# Designing a minibinder for a DUF3598 domain-containing protein

The target is a DUF3598 domain-containing protein from Candidatus Sysuiplasma superficiale.

Target sequence: MTHDSIKVFQRLCFLEGEWTGKFNTSDPRTRYTDILRCSVDDGRIHCSSAIHLNGEELGRRNFEIWQEEGRVNGVWEIDGNRTPLYVCEYEEERDEFLFNLADSPTSLDYRTIRRIDMMNFITMEQIPKEGTSAVETLQVEYHRTL

Starting binder sequence: EEDNTKKAPIEIEAGGKTITFEAEATEEDGIITVEYHRIPPDDDDDDDDDDDPDGEFTEEEKKKIYKELRRNGRDIVQEFLEQIKKEKEK

Co-folded model of the target and the binder:
């Protein structure tokens, strides 16, 4: 739990605006991109993704971040399925926001947002692969367009 | 397993000792997956269902261990992706 949750949330408000993301994949022939639009409204950050492959929209996902009662929370929605609640911890030395499952703190399921500078950030998701002891990873490098 | 796999150690300080995990990252069809195992392996079947607080670590120590594991694992994945991309460009 972060004890300075208002400051952490205010730092996350850098997300407001529009970003283009490039998926960091091992196959250069498949160019996945994301058009990410984030707004801050009524104490919440709302972000929508429009994911494209070679310029054609394939799908959408959303996430929402908010501060409430001493915590910064996050929830993702992918293909209509909401994740459980994540709680954010901030790591100043890396300028990185770490979202871990609120009710499973020893889970390998986590998501990060790492701010590189005012125009660039990186996300990474590690999601357990069903039926195995492994996690699948997804990394996206974002550049601000608005 | 060896051509599309990267193994790297992760050392964590907890409970007054150093704990080593091996992260094994595997690439398949553009997707990287990671497994973590302690080194040396525990001879007892270290079943995930035990969550026993009187084991080797307190709950706070376990939280620290997994937090560090997740953080270091991200760096390993990023290094592996960069390595694979360089190999495919050649």
């Amino acid at each position: 739990m972060t004890h300075d949750s208002i400051k952490v949330f205010q730092r996350l408000c850098f997300l407001e605006g529009e970003w283009t993301g490039k998926f960091n994949t091992s196959d250069p022939r498949t160019r996945y991109t994301d058009i990410l639009r984030c707004s801050v409204d009524d104490g919440r950050i709302h972000c929508s993704s429009a994911i494209h492959l070679n310029g054609e929209e394939l799908g959408r996902r959303n996430f929402e971040i908010w501060q409430e009662e001493g915590r910064v929370n996050g929830v993702w929605e992918i293909d209509g399925n909401r994740t459980p609640l994540y709680v954010c911890e901030y790591e100043e030395e890396r300028d990185e926001f770490l979202f871990n499952l609120a009710d499973s703190p020893t889970s390998l399921d986590y998501r990060t947002i790492r701010r590189i500078d005012m125009m660039n950030f990186i996300t990474m998701e590690q999601i357990p692969k069903e039926g195995t002891s492994a996690v699948e990873t997804l990394q996206v490098e974002y550049h601000r367009t608005l | 397993e060896e051509d599309n796999t990267k193994k790297a150690p992760i050392e964590i300080e907890a409970g007054g000792k150093t704990i080593t995990f091996e992260a094994e990252a595997t690439e398949e069809d553009g997707i990287i997956t990671v497994e973590y195992h302690r080194i040396p392996p525990d001879d007892d079947d270290d079943d995930d269902d035990d969550d026993d607080p009187d084991g080797e670590f307190t709950e706070e120590e376990k939280k620290k261990i997994y937090k560090e594991l997740r953080r270091n694992g991200r760096d390993i994945v990023q290094e592996f992706l960069e390595q694979i991309k360089k190999e495919k460009e050649k």

All structures and binding outcomes here are computed predictions, not measurements.

## Variant 1

Q: Is V34T predicted to bind the target more tightly than its parent, the starting design?

A: Yes, more tightly, so it becomes the new parent. In the binder's third strand, Thr34 keeps the backbone pairing with target Val135 but loses valine's packing against it. Binder Lys88 gains a hydrogen bond to target Thr25. Threonine suits strands, though the contacts do not clearly explain the improvement.

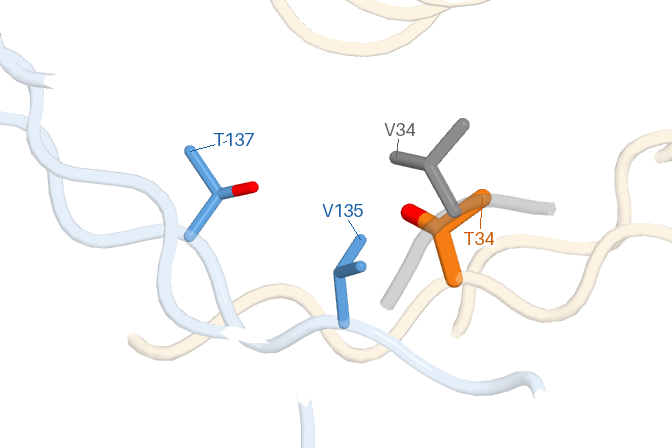
V34T near target Val135 and Thr137, with the old side chain gray, the new one orange and target residues blue. The close-ups each come from a single predicted structure, whose polar contacts are dashed; the text counts only contacts that most of the models share.

## Variant 2

Q: In deciding what to keep, should we expect E27Q+P41D to bind worse than the parent?

A: Yes, far worse. The model cannot place this variant reliably. In the parent, Glu27 of the second strand packs against target Thr25 and hydrogen-bonds to Ser26, while loop residue Pro41 has no lasting contact. Losing the carboxylate may matter, but neither substitution is tested alone.

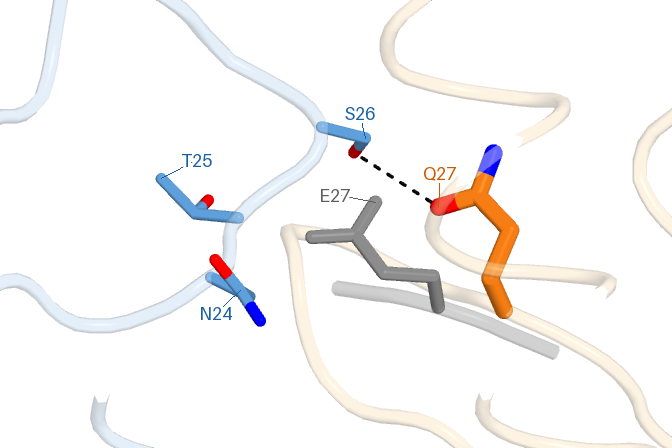
E27Q beside target Asn24, Thr25 and Ser26.

## Variant 3

Q: Should we expect E27I+L81F to leave binding intact, or change it?

A: Change it, much for the worse. Binder Ile27 has no polar side chain and gives up the contacts with target Thr25 and Ser26. On the binder's helix, Phe81 still lies against target Gln139 and also reaches Asn24. The lost hydrogen bonds are a plausible cause, though the larger ring could contribute.

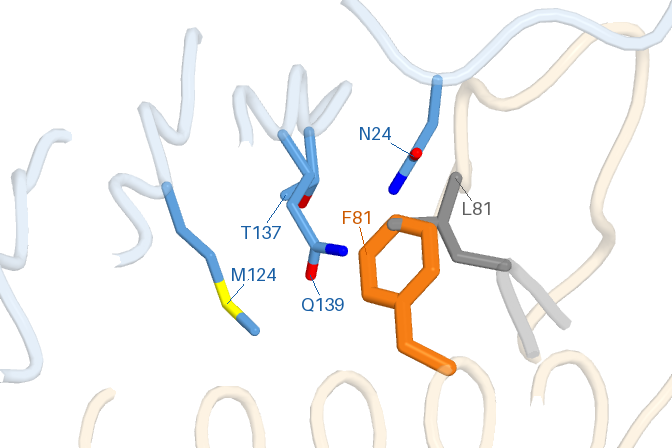
L81F among target Asn24, Met124, Thr137 and Gln139.

## Variant 4

Q: Is T34I+Y36K a predicted help, a hindrance, or neither?

A: A large hindrance. No trustworthy binding arrangement emerges. Both substitutions fall in the binder's third strand, where Thr34 pairs with target Val135 and Tyr36 grazes Gln126, Ser133 and Val135. Added bulk at 34 or charge at 36 might upset this pairing.

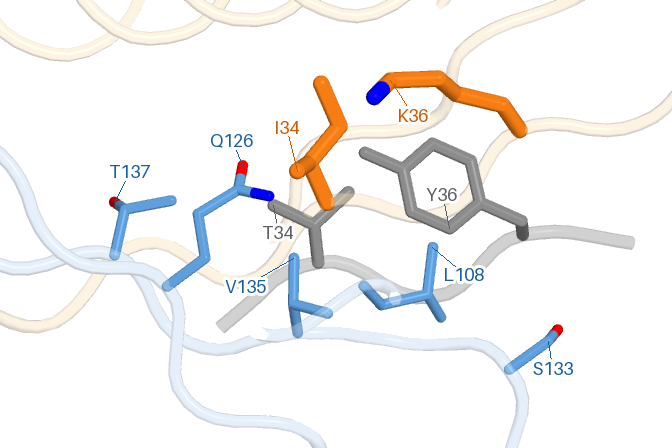
T34I+Y36K near target Leu108, Gln126, Ser133, Val135 and Thr137.

## Variant 5

Q: What is the predicted effect of G30N+K63H on binding?

A: Negative. In a binder loop, Asn30 replaces glycine's faint contacts with hydrogen bonds to target Thr25, Ser26 and Asp27. Helix residue His63 settles against target Pro105, where lysine only brushed Thr106. However, the binder shifts, and its Glu27 loses contact with target Thr25 and the Ser26 backbone. The new bonds may come at the expense of the overall fit.

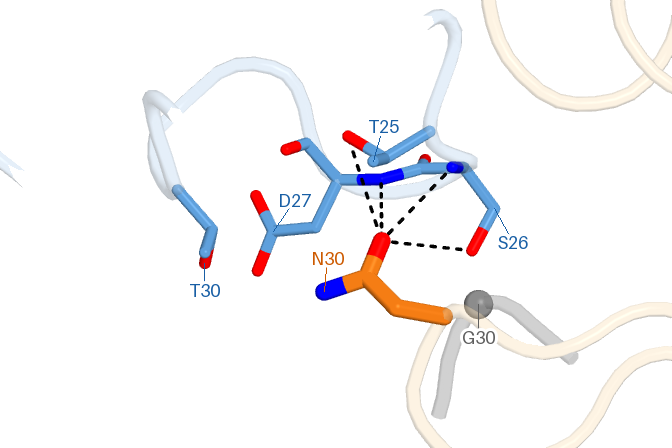
G30N with target Thr25, Ser26, Asp27 and Thr30, the old binder superimposed on the new pose.

## Variant 6

Q: Is E27R predicted to be a stronger binder than the parent?

A: No, weaker. Binder Arg27 rests against target Ser26 but lacks glutamate's hydrogen bonds to it. Together with the glutamine and isoleucine variants, this suggests that the target loop prefers a carboxylate, a strong hydrogen-bond acceptor.

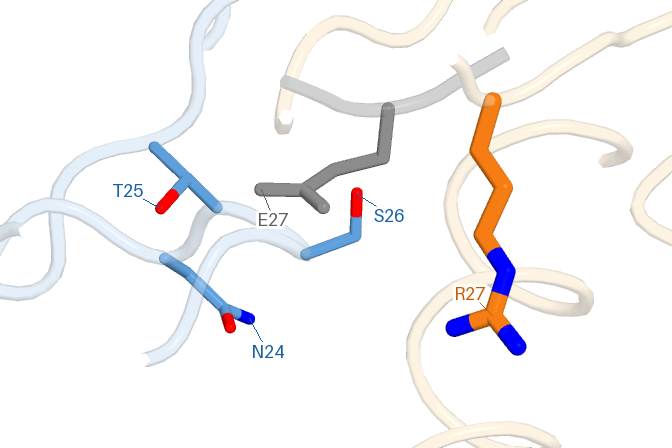
E27R beside target Asn24, Thr25 and Ser26.

## Variant 7

Q: Does K67Q bind more tightly than the parent in the model?

A: No, less tightly. On the binder's helix, Lys67 only skims target Thr106, whereas Gln67 hydrogen-bonds to target Glu89. But lysine forms a salt bridge with Glu89 in the starting design, so its positive charge may be worth more near this acidic patch than a neutral hydrogen bond.

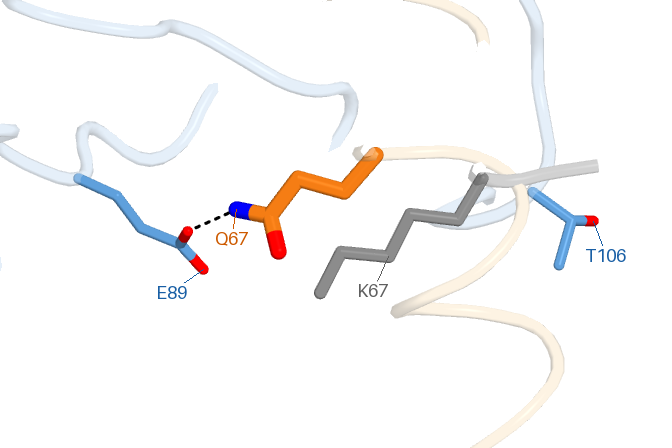
K67Q near target Glu89 and Thr106.

## Variant 8

Q: Should K63H+K88H be expected to bind worse than the parent?

A: Yes, worse. Binder His63 again meets target Pro105. Further along the helix, His88 keeps contact with target Pro28 but trades lysine's hydrogen bonds to Thr25 for one to the Ser26 backbone. Both variants containing K63H fare worse, but its partner substitutions could be responsible.

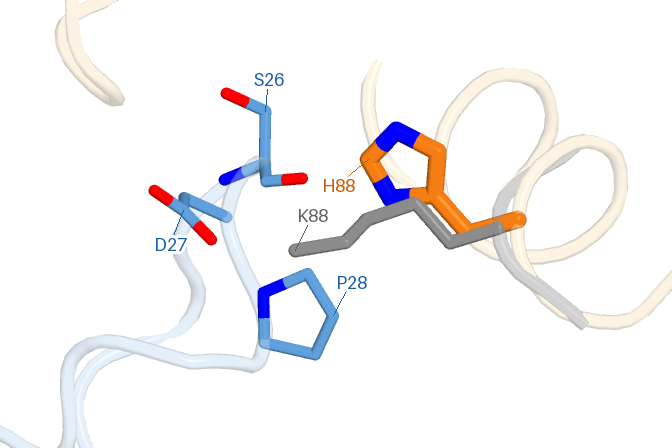
K88H with target Ser26, Asp27 and Pro28, the old binder superimposed on the new pose.

## Variant 9

Q: Is K67E predicted to preserve binding, or change it?

A: Change it, greatly for the worse. Binder Glu67 finds no stable partner, and binder Glu27 and Lys88 lose contacts with target Thr25. Lysine now ranks above glutamine, and glutamate falls furthest, an order consistent with attraction turning into repulsion near target Glu89.

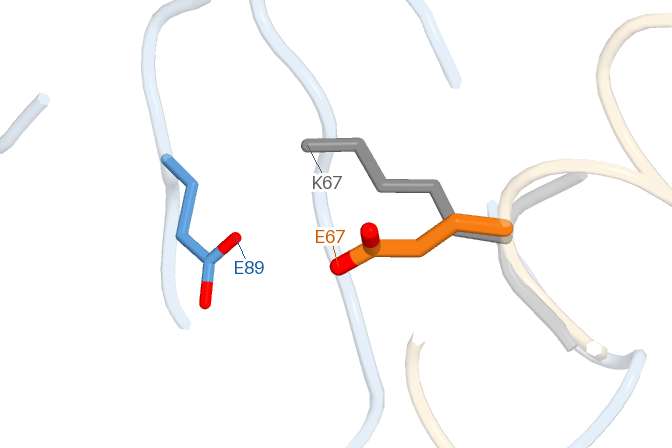
K67E near target Glu89, the old binder superimposed on the new pose.

## Variant 10

Q: What is the computed verdict on T34E+K85Q: help, hindrance, or neither?

A: A major hindrance. Binder Glu34 keeps the pairing with target Val135 and adds a hydrogen bond to Gln126. On the helix, Gln85 forfeits lysine's salt bridge with target Glu141 and merely grazes Asn24. Either that loss or the longer, charged side chain at 34 could account for the drop.

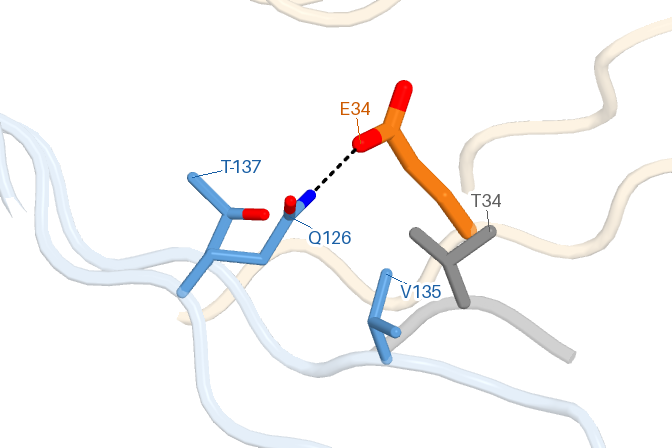
T34E beside target Gln126, Val135 and Thr137.

## Variant 11

Q: How is G30A predicted to affect binding?

A: Positively. It joins V34T in the new parent. Where binder Gly30 hardly meets the target, Ala30 packs against target Phe23 and hydrogen-bonds through its backbone to Thr25. Binder Glu27 also gains a hydrogen bond to Thr25, although Lys88 loses one. A methyl group seems to fill this space without the shift seen in the asparagine variant.

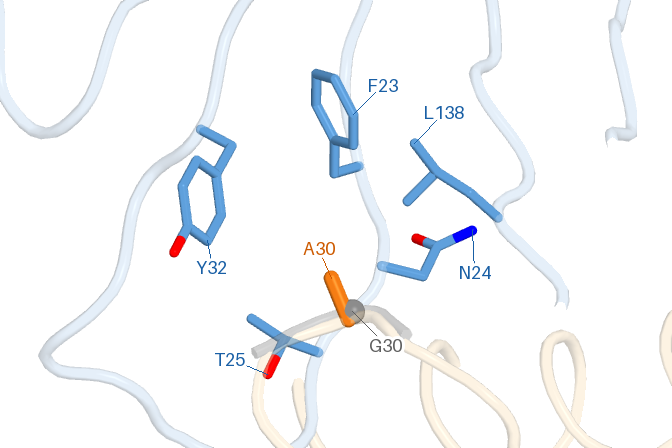
G30A among target Phe23, Asn24, Thr25, Tyr32 and Leu138.

## Variant 12

Q: Is E82P a stronger binder than the parent, according to the model?

A: No, weaker. It removes the like-charge encounter between binder Glu82 and target Glu141, which Pro82 only brushes. But proline cannot donate the backbone hydrogen bond a helix needs, and the likely distortion may outweigh that relief.

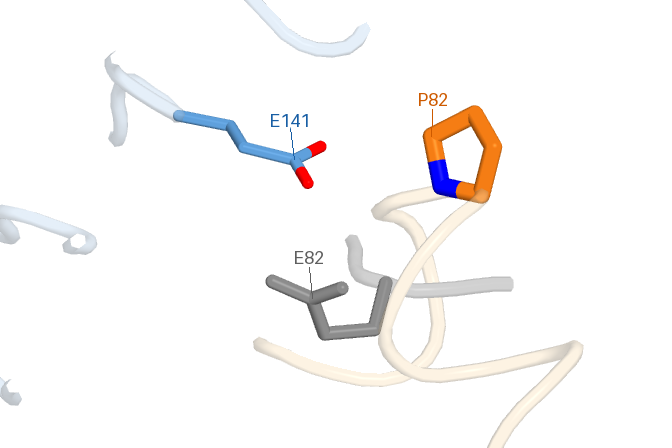
E82P near target Glu141, the old binder superimposed on the new pose.

## Variant 13

Q: Is R74Q expected to bind more tightly than the parent?

A: No, less tightly. From the binder's helix, Arg74 forms salt bridges with target Glu91 and Glu96 and packs against Met124. Gln74 retains only the Met124 contact. The salt bridges apparently outweigh arginine's uncomfortable closeness to the target's positive Arg94.

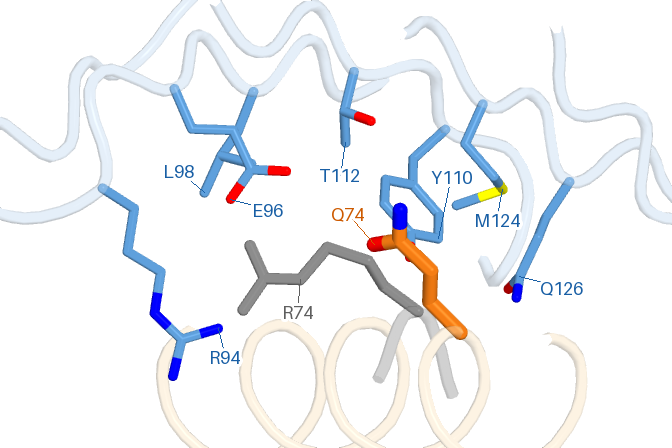
R74Q with target Arg94, Glu96, Met124, Gln126 and their neighbors.

## Variant 14

Q: When choosing what to keep, should we expect D50L to bind worse than the parent?

A: No, about the same, and the parent stays. Binder Asp50 sits in an acidic loop with no consistent target contact. Leu50 reaches target Leu108, while binder Asp75 loses a salt bridge with target Arg94. These changes may cancel, or a contact from a presumably mobile loop may count for little.

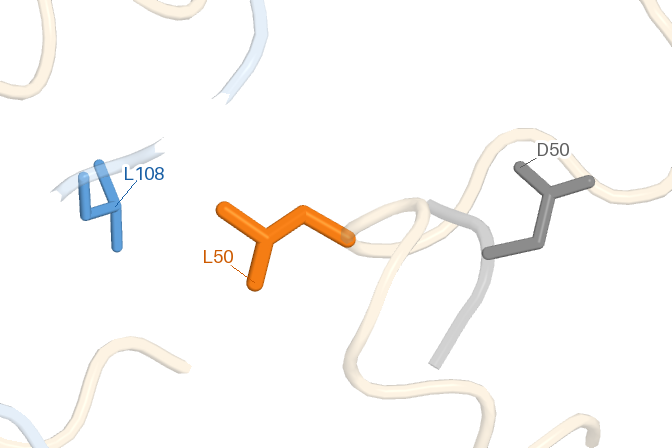
D50L near target Leu108, the old binder superimposed on the new pose.

## Variant 15

Q: Should we expect G73L+Q78E to leave binding intact, or change it?

A: Change it, for the better, and both helix substitutions pass into the new parent. Binder Gly73 only grazes target Gln126, but Leu73 packs against the hydrophobic Leu108 and Val135. Binder Glu78 turns glutamine's hydrogen bond with target Arg94 into a salt bridge. Binder Tyr36 also gains backbone pairing with target Ser133. Both substitutions look chemically suitable, but their contributions cannot be separated.

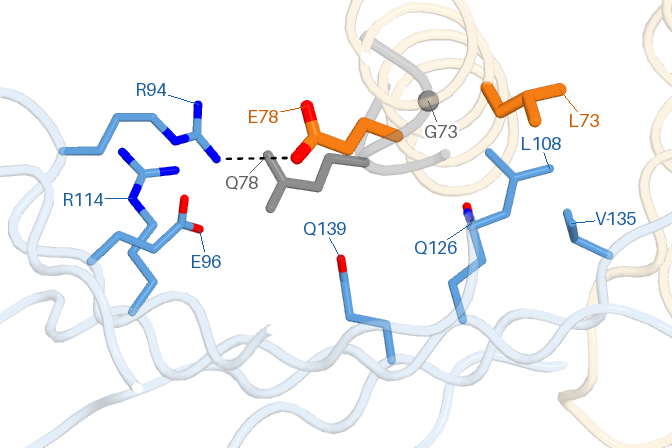
G73L+Q78E with target Arg94, Leu108, Gln126, Val135 and their neighbors.

## Variant 16

Q: Does the model make Y36M+G55K a help, a hindrance, or neither?

A: Neither, really, so the parent is retained. Binder Met36 loses tyrosine's packing against target Leu108, Ser133 and Ala134 but keeps the backbone pairing with Ser133. Binder loop position 55 makes no lasting contact as glycine or lysine. The aromatic ring therefore seems dispensable in this combination.

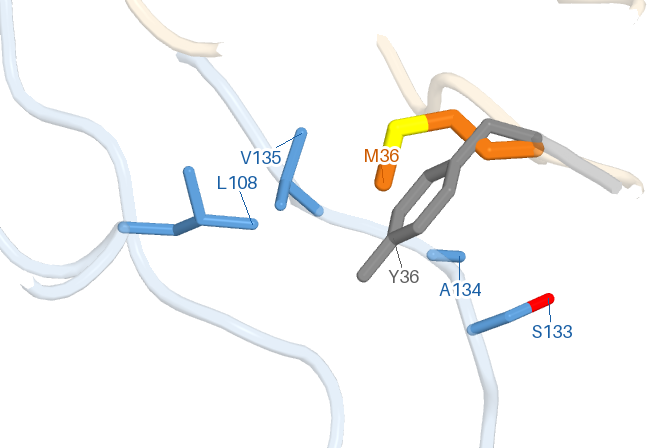
Y36M beside target Leu108, Ser133, Ala134 and Val135.

## Variant 17

Q: What is the predicted effect of Y36T on binding?

A: Negative. Binder Thr36 loses both the packing and the pairing with target Ser133, and binder Leu73 loses contact with target Val135. Since methionine keeps the pairing and is tolerated, holding this end of the strand in place may matter more than the ring itself.

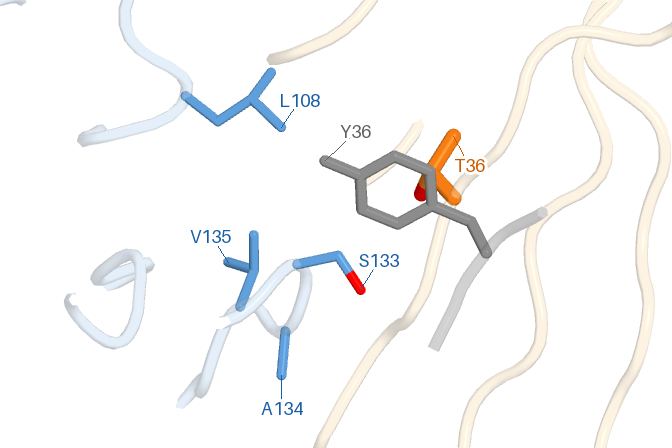
Y36T beside target Leu108, Ser133, Ala134 and Val135.

## Variant 18

Q: Is T34Q+D48T predicted to be a stronger binder than the parent?

A: No, far weaker. Binder Gln34 loses the pairing with target Val135, and the binder shifts so that its Glu28 pairs with target Thr137. Binder loop position 48 has no stable contact before or after. Position 34 is the likelier cause, although every larger residue tried there comes with a second substitution.

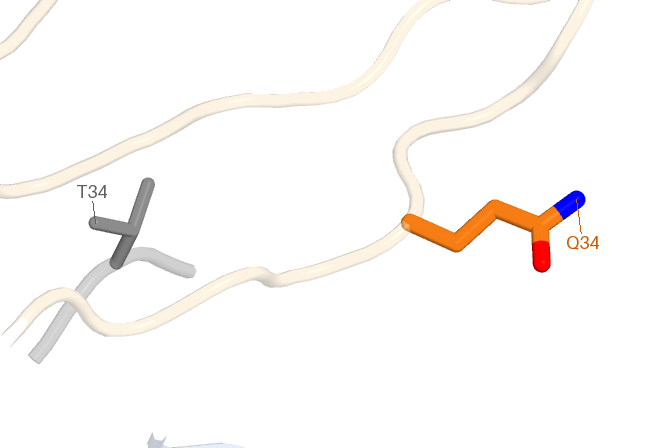
T34Q, with the old binder superimposed on the new pose and no target residue near enough to draw.

## What the target wants from a binder

The best design is variant 15, carrying G30A+V34T+G73L+Q78E. It is predicted to bind far better than the starting design, and its interface is modeled with confidence.

Final binder sequence: EEDNTKKAPIEIEAGGKTITFEAEATEEDAIITTEYHRIPPDDDDDDDDDDDPDGEFTEEEKKKIYKELRRNLRDIVEEFLEQIKKEKEK

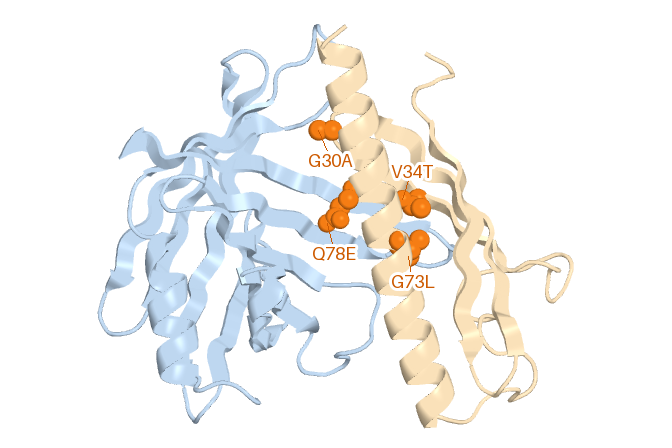
The final complex, with the target pale blue, the binder pale orange and side chains that differ from the start as orange spheres.

The predictions favor a binder strand whose Ile32, Thr34 and Tyr36 pair backbone to backbone with target Thr137, Val135 and Ser133. Small threonine does best at 34, and tyrosine or apparently methionine serves at 36. Nearby, they favor binder Glu27 hydrogen-bonding to target Thr25 and Ser26, and a small Ala30 against target Phe23.

On the binder's helix, they favor positive charge at 67 and 74, toward the target's acidic patch of Glu89, Glu91 and Glu96. Hydrophobic Leu73 against target Leu108 and Val135 and acidic Glu78 against target Arg94 are favored as a pair. Binder Arg70, which hydrogen-bonds to target Asn100 and packs against Leu108 and Tyr110, is never varied. Binder Lys85 and Lys88, meeting target Glu141 and Thr25, look worth keeping, though neither is tested alone.

The predictions disfavor replacing binder Glu27, removing the positive charge at 67 or 74, reversing it at 67, and placing proline at 82 or threonine at 36. Larger side chains at 34 are also suspect. A new contact alone is not enough, since several variants gain one while giving up interactions that appear to matter more.